The target is a YCII-related domain-containing protein from Pseudomonadota: MLYAVLFTDNLQSASARGRLMPEHLAFLHAHREHIQAAGPLLETSNEQSAGGLWLVEADSADRVLQLVHDDPFWPSGLRESFRILQWRQVFVRDSNGSIA

The starting binder is a nanobody: QVQLVESGGGLVQAGGSLRLSCTASGRDISNDDMAWFRQAPGKEREFLATVYGSDGSTYYMDSVKGRFTISRDKGKNTVYLQMDSLKPEDTAVYYCTATLMTTTARRYWGQGTQVTVSS

Computed backbone of the complex, before any changes:
Amino acid sequence: MLYAVLFTDNLQSASARGRLMPEHLAFLHAHREHIQAAGPLLETSNEQSAGGLWLVEADSADRVLQLVHDDPFWPSGLRESFRILQWRQVFVRDSNGSIA
Amino acid sequence: QVQLVESGGGLVQAGGSLRLSCTASGRDISNDDMAWFRQAPGKEREFLATVYGSDGSTYYMDSVKGRFTISRDKGKNTVYLQMDSLKPEDTAVYYCTATLMTTTARRYWGQGTQVTVSS
């Protein structure tokens, strides 16, 4: 089942991102069978940080919650909030419109 | 949702100790991840320590490890930060946070309590 995770970040902890980036990337790589994509979101008007997005393949939302909890970005306080949403894809260009 | 009130801050001499308290109201925080942060004037907010709601385990940043202890009293809906061997560089406003780890979660913050460590 596919999930989207929307993060907002704590701007008061911006230096923590650089310091924790190696551990964060190692975490993402270790869970690459589940975490299909991850990255920062930016405001289109000024390219300021607007949080982050993950796409996660998992058997349950609880599994996704465990991944969020285990990411070094969470206990460090870099992440201010998150929302785990099931993403039911209606259209996927590369699948000729087939839906899972 | 939850309101957090920190207390126990004040003026202390270097090498001294303080215990901060963070009492929650509005809901039970026994299963929340609870954490302490601090912010010195002109600096970014700094994470210090957490106690996890899932298993009660703790994690500390190196700058405070061995000197600070986070603990929880579920019966009082309260989390503590015991601060020992205080240094002038520990001078800051200290903030408590609470997060119930669910599929939609956010950090709730207290208003902060001032700690001043004199040499």

The site includes helical target residues such as Leu65, His69 and Trp74, and a strand running from Glu80 to Ile84. The nanobody's CDR3 lies along this strand, CDR1 and CDR2 meet His69, and framework residues add contacts around target Gln12, Ser76 and Glu80. Numbering is sequential along each chain and follows no antibody scheme.

Every structure and every verdict on binding here comes from prediction, not measurement. Each candidate makes substitutions in the binder's parent sequence, meaning the best design so far.

## Candidate 1

Does Y52H/T99I/R106L lose affinity for the target? Yes, a large loss is predicted. In the parent, CDR2's Tyr52 rests against target His69, while CDR3's Thr99 and Arg106 meet target Trp74 and Ser81. The candidate has no reliable pose, so the responsible substitution cannot be identified.

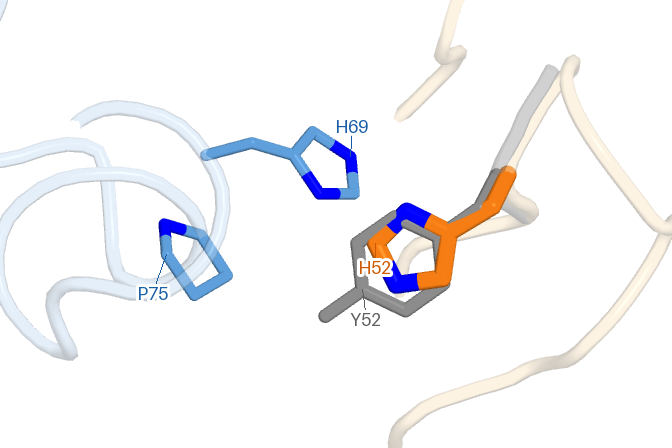
Y52H, overlaid on the parent's pose near target His69 and Pro75, with the old side chain gray, the new one orange and target residues blue. Only one of the repeated predictions is pictured each time, with dashes for its possible hydrogen bonds; the description keeps to bonds found in a majority of the models.

## Candidate 2

What does D33G/M101I/T102S do to affinity? It lowers predicted affinity sharply, leaving no dependable pose. Glycine cannot make the side-chain hydrogen bond from CDR1's Asp33 to target His69. Branched isoleucine may fit poorly where flexible Met101 nestles among target Leu65, His69, Trp74 and Phe82. Binder Thr102 only grazes Leu65 and Phe82.

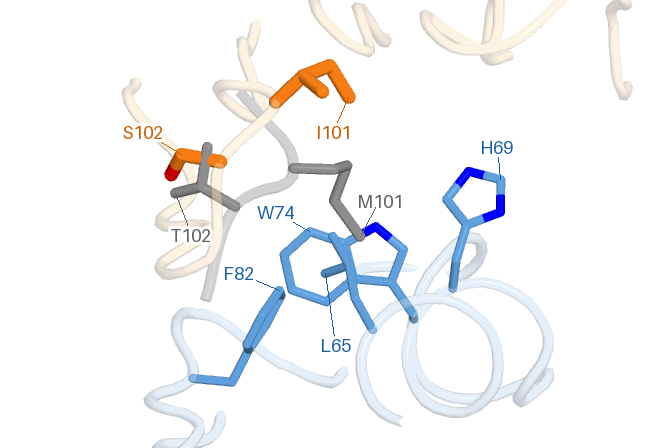
M101I/T102S, overlaid on the parent's pose near target Leu65, His69, Trp74 and Phe82.

## Candidate 3

Is it true that M101L/T103D/R107N and the parent bind about equally? No, the candidate is predicted to bind far worse, and its placement is uncertain. Binder Thr103 pairs backbones with target Ile84 and leans on it, an awkward place for a charge. Binder Arg107 hydrogen-bonds to the backbone of target Trp74 and Arg79, a reach that asparagine probably lacks. Leucine also reshapes the contact at 101.

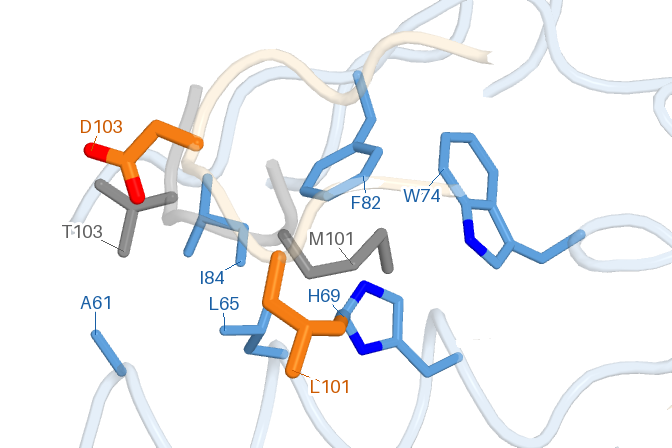
M101L/T103D with target Ala61, Leu65, His69, Trp74, Phe82 and Ile84.

## Candidate 4

How should S54R/M101N/T104Y rank against the parent? Below it in predicted binding. Shorter, polar Asn101 only brushes target Leu65 and His69, giving up methionine's contact with Trp74 and Phe82, which plausibly explains the drop. Binder Tyr104 lies against target Arg83 as threonine did, and CDR2 position 54 trades a faint touch on His69 for one on Leu65.

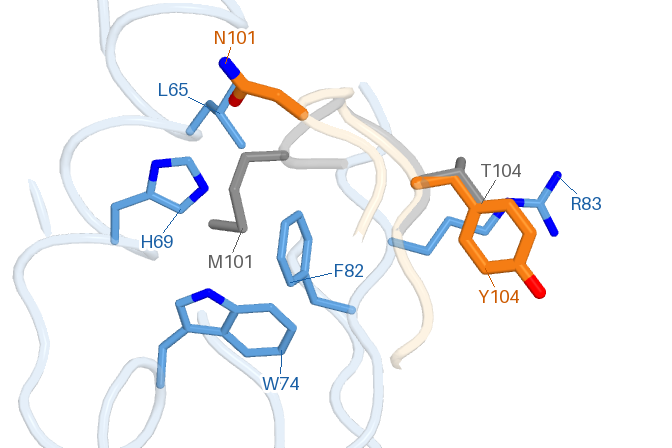
M101N/T104Y with target Leu65, His69, Trp74, Phe82 and Arg83.

## Candidate 5

Does D33P/Y52F hold the target as well as before? No, the predicted hold is much weaker, with no trustworthy pose. Both positions face target His69. Proline removes Asp33's hydrogen-bonding group and constrains the backbone, while phenylalanine drops Tyr52's hydroxyl, so the loss may reflect a less polar surface there.

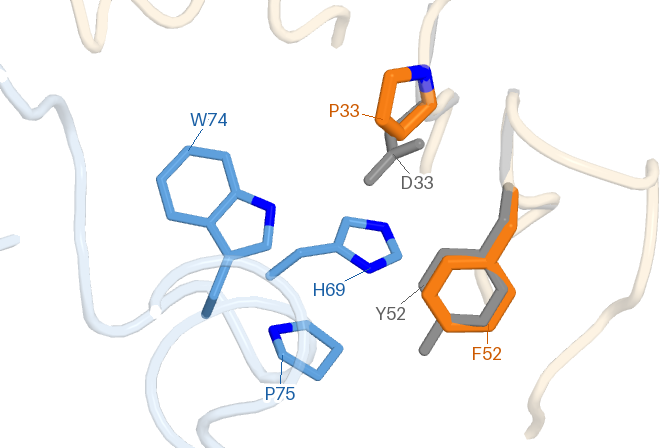
D33P/Y52F, overlaid on the parent's pose near target His69, Trp74 and Pro75.

## Candidate 6

Does T99R/A105Y/R106N cost affinity? Yes, predicted affinity falls steeply, and no firm pose emerges. Binder Ala105 pairs backbones with target Phe82 and sits against it, while Thr99 abuts target Trp74. Much larger side chains could crowd both spots. Asparagine also shortens the residue lying on target Ser81.

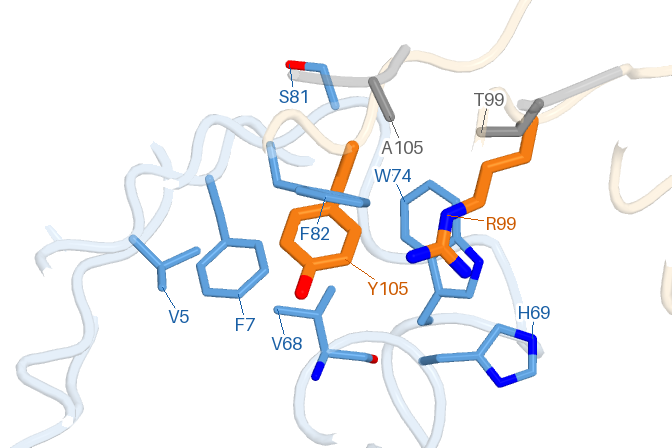
T99R/A105Y, overlaid on the parent's pose near target Val5, Phe7, Val68, His69, Trp74, Ser81 and Phe82.

## Candidate 7

What does Y52S/R107T do to affinity? It greatly lowers it in the prediction. Binder Arg107 bonds to the backbone of target Trp74, Arg79 and Glu80 and lies against Trp74 and Glu80. Threonine retains only a bond to Glu80's backbone, and binder Trp109 loses its own bond to Glu80. Ser52 scarcely reaches target His69. A new bond from binder Asp33 to Trp74 apparently cannot compensate.

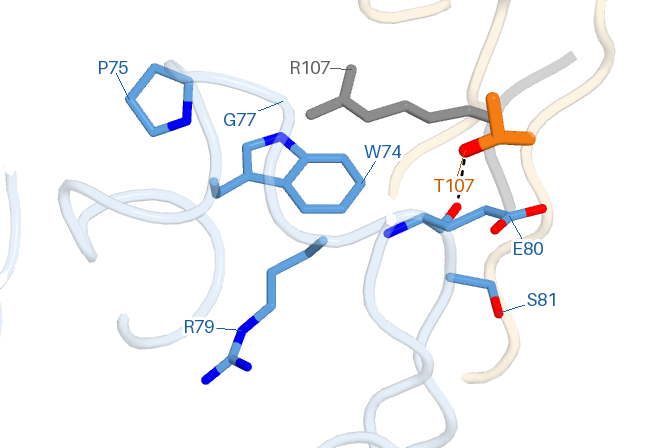
R107T with target Trp74, Pro75, Gly77, Arg79, Glu80 and Ser81.

## Candidate 8

Is it true that M101L/R107H binds about as well as the parent? No, it is modelled as far weaker, without a credible pose. Leucine stays hydrophobic but branches where methionine is slender. Histidine is shorter than arginine and usually neutral, so it probably cannot reproduce the bonds to the target's Trp74 and Arg79 backbone.

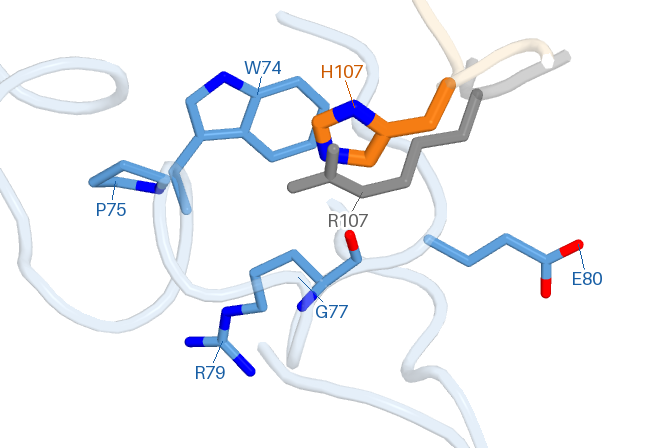
R107H with target Trp74, Pro75, Gly77, Arg79 and Glu80.

## Candidate 9

Where should Y52E/R106H rank against the parent? Above it in predicted binding. Binder Glu52 lies against target His69 and His106 against target Ser81, just as their predecessors did, so the contacts do not explain the gain. A carboxylate may suit the neighboring histidine, but neither substitution is tested alone. Both carry forward into the new parent sequence.

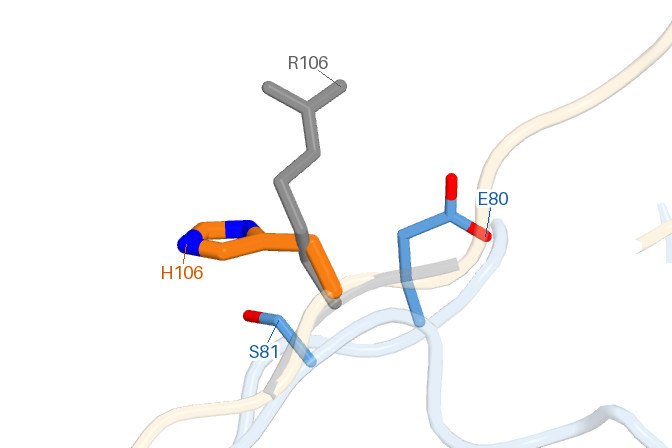
R106H with target Glu80 and Ser81.

## Candidate 10

Does T99S/T102R/R107Y hold on as well as the new parent? No, its computed binding is far poorer and its pose unresolved. Serine removes a methyl group beside target Trp74, and arginine adds bulk and charge near target Leu65 and Phe82. Tyrosine at 107 is large but lacks arginine's fan of hydrogen-bond donors.

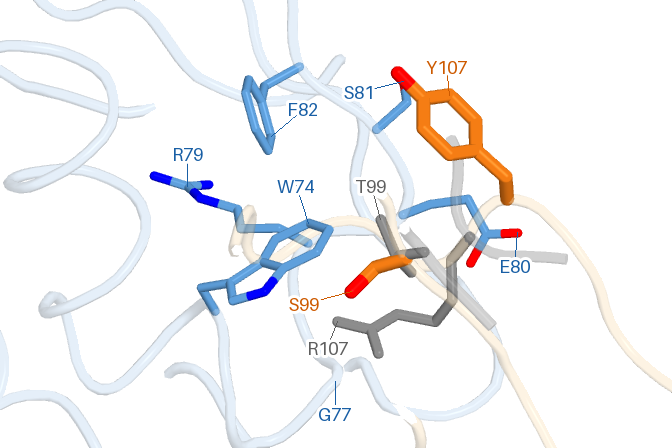
T99S/R107Y, overlaid on the parent's pose near target Trp74, Gly77 and Arg79 through Phe82.

## Candidate 11

Does D33A/M101F/T102I lose affinity? Yes, the expected loss is large, and the docking is unreliable. Alanine cannot keep Asp33's bond to target His69. Binder Met101 now contacts target His69, Trp74 and Phe82, and a rigid phenyl ring may fit badly among them. Isoleucine enlarges the marginal contact at 102.

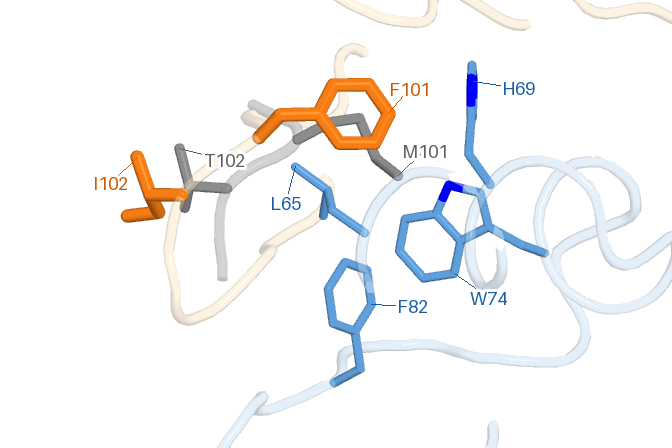
M101F/T102I with target Leu65, His69, Trp74 and Phe82.

## Candidate 12

What does E52G/T102I/R107L do to affinity? Predicted affinity drops heavily, with no convincing pose. Glycine removes the side chain resting on target His69, and isoleucine again adds bulk near target Leu65. Leucine could offer Trp74 a nonpolar surface, but its side chain cannot make Arg107's hydrogen bonds.

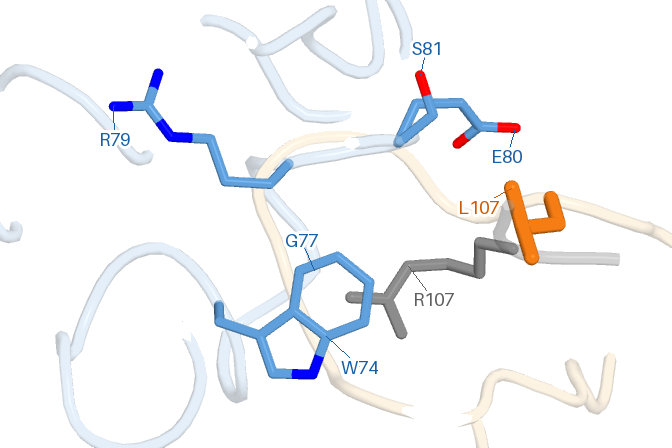
R107L, overlaid on the parent's pose near target Trp74, Gly77, Arg79, Glu80 and Ser81.

## Candidate 13

Is it true that M101I/R107V matches the parent? No, it is predicted to bind much worse and cannot be placed with confidence. Two long, flexible side chains that meet target Trp74 become shorter and branched near the backbone. Lost reach is a likely cause, although their shares cannot be separated.

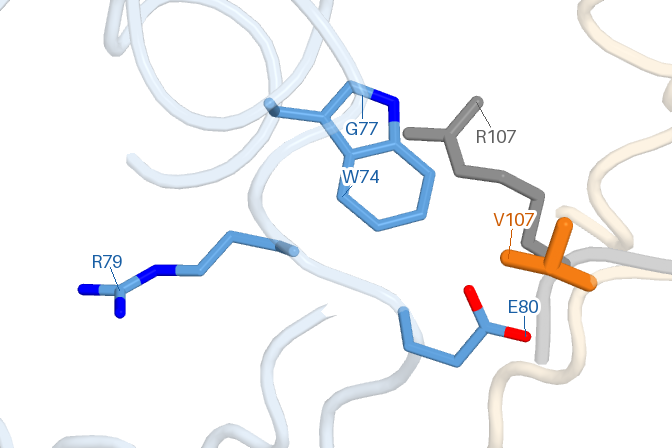
R107V, overlaid on the parent's pose near target Trp74, Gly77, Arg79 and Glu80.

## Candidate 14

How should D33S/T102R/T103N rank? Far below the parent in predicted binding, with an uncertain pose. Serine may be too short to bond to target His69, and Arg102 brings charge toward nonpolar target residues. Asn103 could in principle still pair backbones with target Ile84, but lacks threonine's methyl group and its preference for strands.

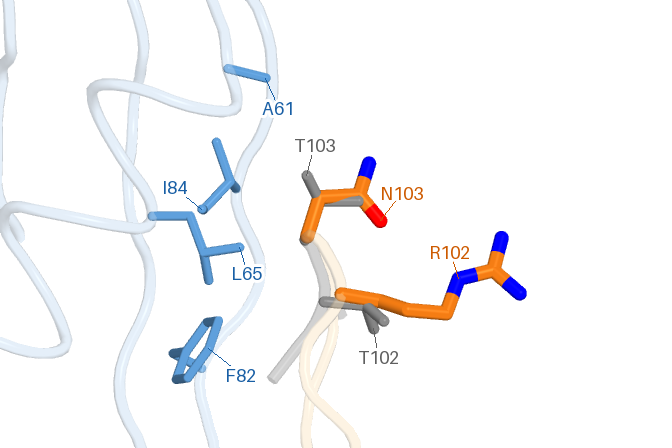
T102R/T103N with target Ala61, Leu65, Phe82 and Ile84.

## Candidate 15

Does D33E/T102S/T104V hold the target as well as before? Yes, and it is predicted to hold better. Binder Glu33, one methylene longer than aspartate, keeps the hydrogen bond to target His69 and adds one to Trp74. Ser102 still just skims target Leu65 and Phe82, and strand-favoring Val104 keeps the contact with target Arg83. The added bond is a plausible contributor, though it is not isolated. All three substitutions join the parent sequence, in whose model Glu52 also hydrogen-bonds to His69.

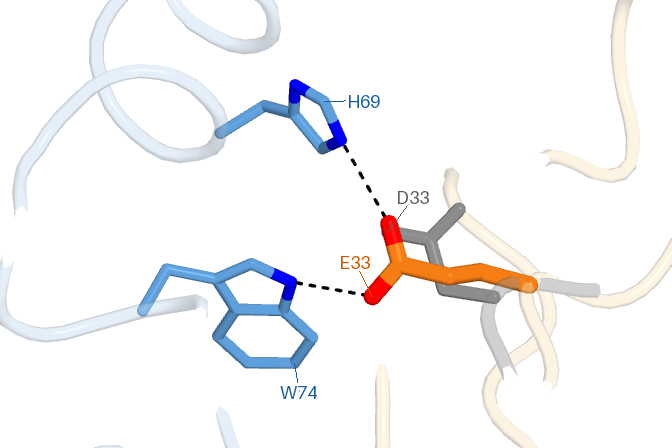
D33E with target His69 and Trp74.

## Candidate 16

Does T99N/T103K/R107E give up affinity? Yes, a great deal by prediction, and no reliable pose remains. Glutamate at 107 cannot donate arginine's bonds and puts negative charge near target Glu80. Lysine brings charge to the contact with target Ile84, and asparagine makes the contact with Trp74 more polar.

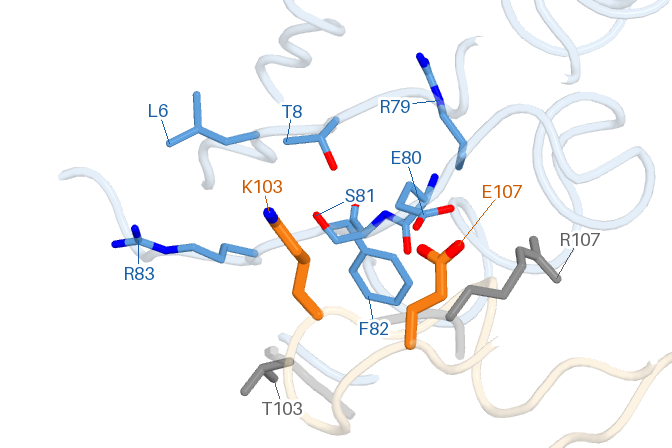
T103K/R107E, overlaid on the parent's pose near target Leu6, Thr8 and Arg79 through Arg83.

## Candidate 17

What does E33D/V104N do to affinity? It lowers predicted affinity. Binder Asp33 keeps the bond to target His69 but loses the one to Trp74, consistent with glutamate's length being useful. Asn104 still touches target Arg83, though it favors strands less than valine and may share the blame.

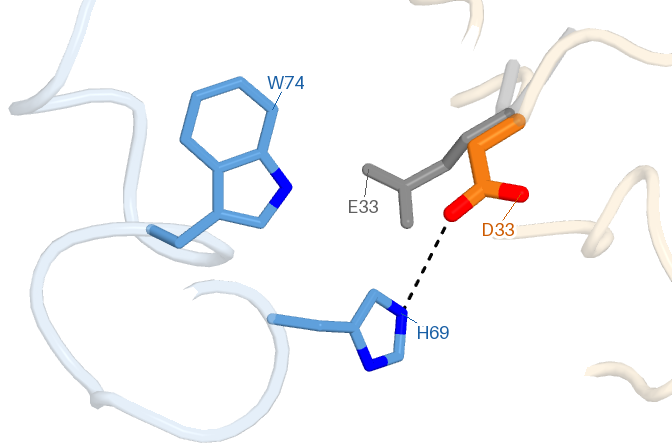
E33D with target His69 and Trp74.

## Candidate 18

Is it true that E33D/E52Y and the parent bind about equally? No, the candidate is computed to bind far worse. Asp33 again loses the bond to target Trp74. Tyr52 lies against target His69 and Pro75 but forfeits glutamate's hydrogen bond, and framework Glu44 gains contact with target Gln12. The drop exceeds that of candidate 17, which shares E33D, suggesting that hydrogen bonding at 52 is worth more than aromatic packing.

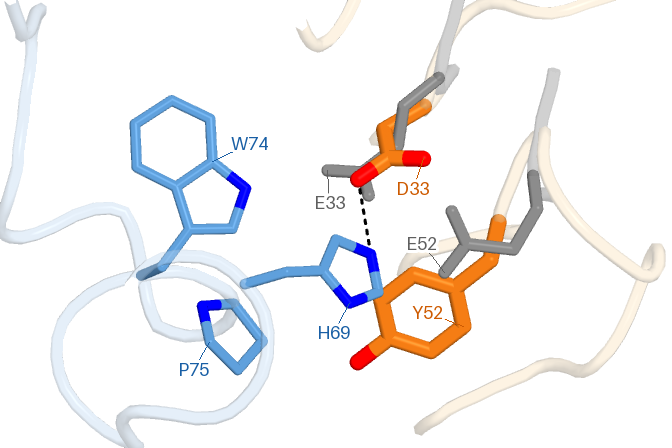
E33D/E52Y with target His69, Trp74 and Pro75.

## Candidate 19

Where should S102D/T103P rank? Far beneath the parent in predicted binding, with no dependable pose. Proline has no backbone NH and may disrupt the pairing of binder position 103 with target Ile84. Aspartate meanwhile places a charge near target Leu65 and Phe82.

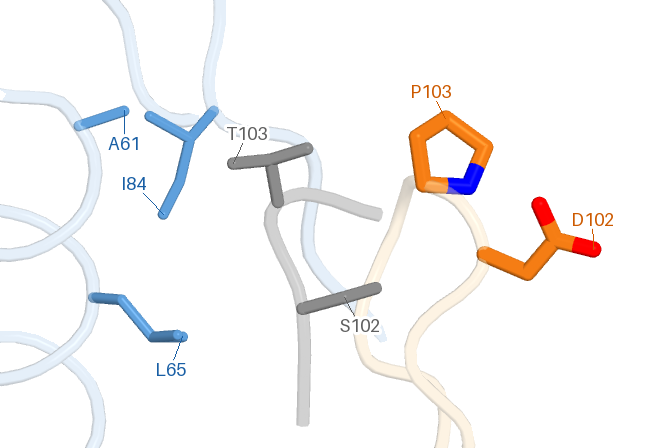
S102D/T103P, overlaid on the parent's pose near target Ala61, Leu65 and Ile84.

## The resulting design

The best design is candidate 15, which carries D33E/Y52E/T102S/T104V/R106H. It has a confidently modelled interface and is predicted to bind far better than the starting nanobody.

Its sequence is: QVQLVESGGGLVQAGGSLRLSCTASGRDISNDEMAWFRQAPGKEREFLATVEGSDGSTYYMDSVKGRFTISRDKGKNTVYLQMDSLKPEDTAVYYCTATLMSTVAHRYWGQGTQVTVSS

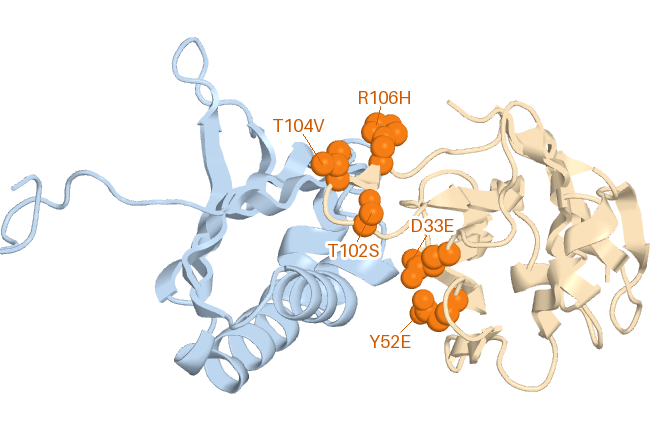
The whole final complex, with the target pale blue, the binder pale orange and side chains that differ from the start as orange spheres.

## What the target wants

The predictions favor a CDR3 that runs along the target's strand, with binder Thr103, Ala105 and Arg107 pairing backbones with target Ile84, Phe82 and Glu80. Position 107 appears to need arginine's reach and donors for the backbone of Trp74 and Arg79, and position 101 a flexible, hydrophobic methionine among His69, Trp74 and Phe82. Every candidate replacing either scores below its parent, though always with other substitutions present.

Around target His69, the predictions favor glutamate at binder positions 33 and 52, with Glu33 also reaching Trp74. They favor small residues at 99, 102 and 105, and accommodate valine at 104 and histidine at 106. Framework Phe37, Arg45 and Trp109 complete the interface at target Ser76 and Gly77, Gln12, and Glu80, respectively.

The changes to avoid, as far as these combined substitutions show, are losing the carboxylate at 33, replacing Met101 or Arg107, adding bulk at 99, 102 or 105, and putting charge or proline at 103.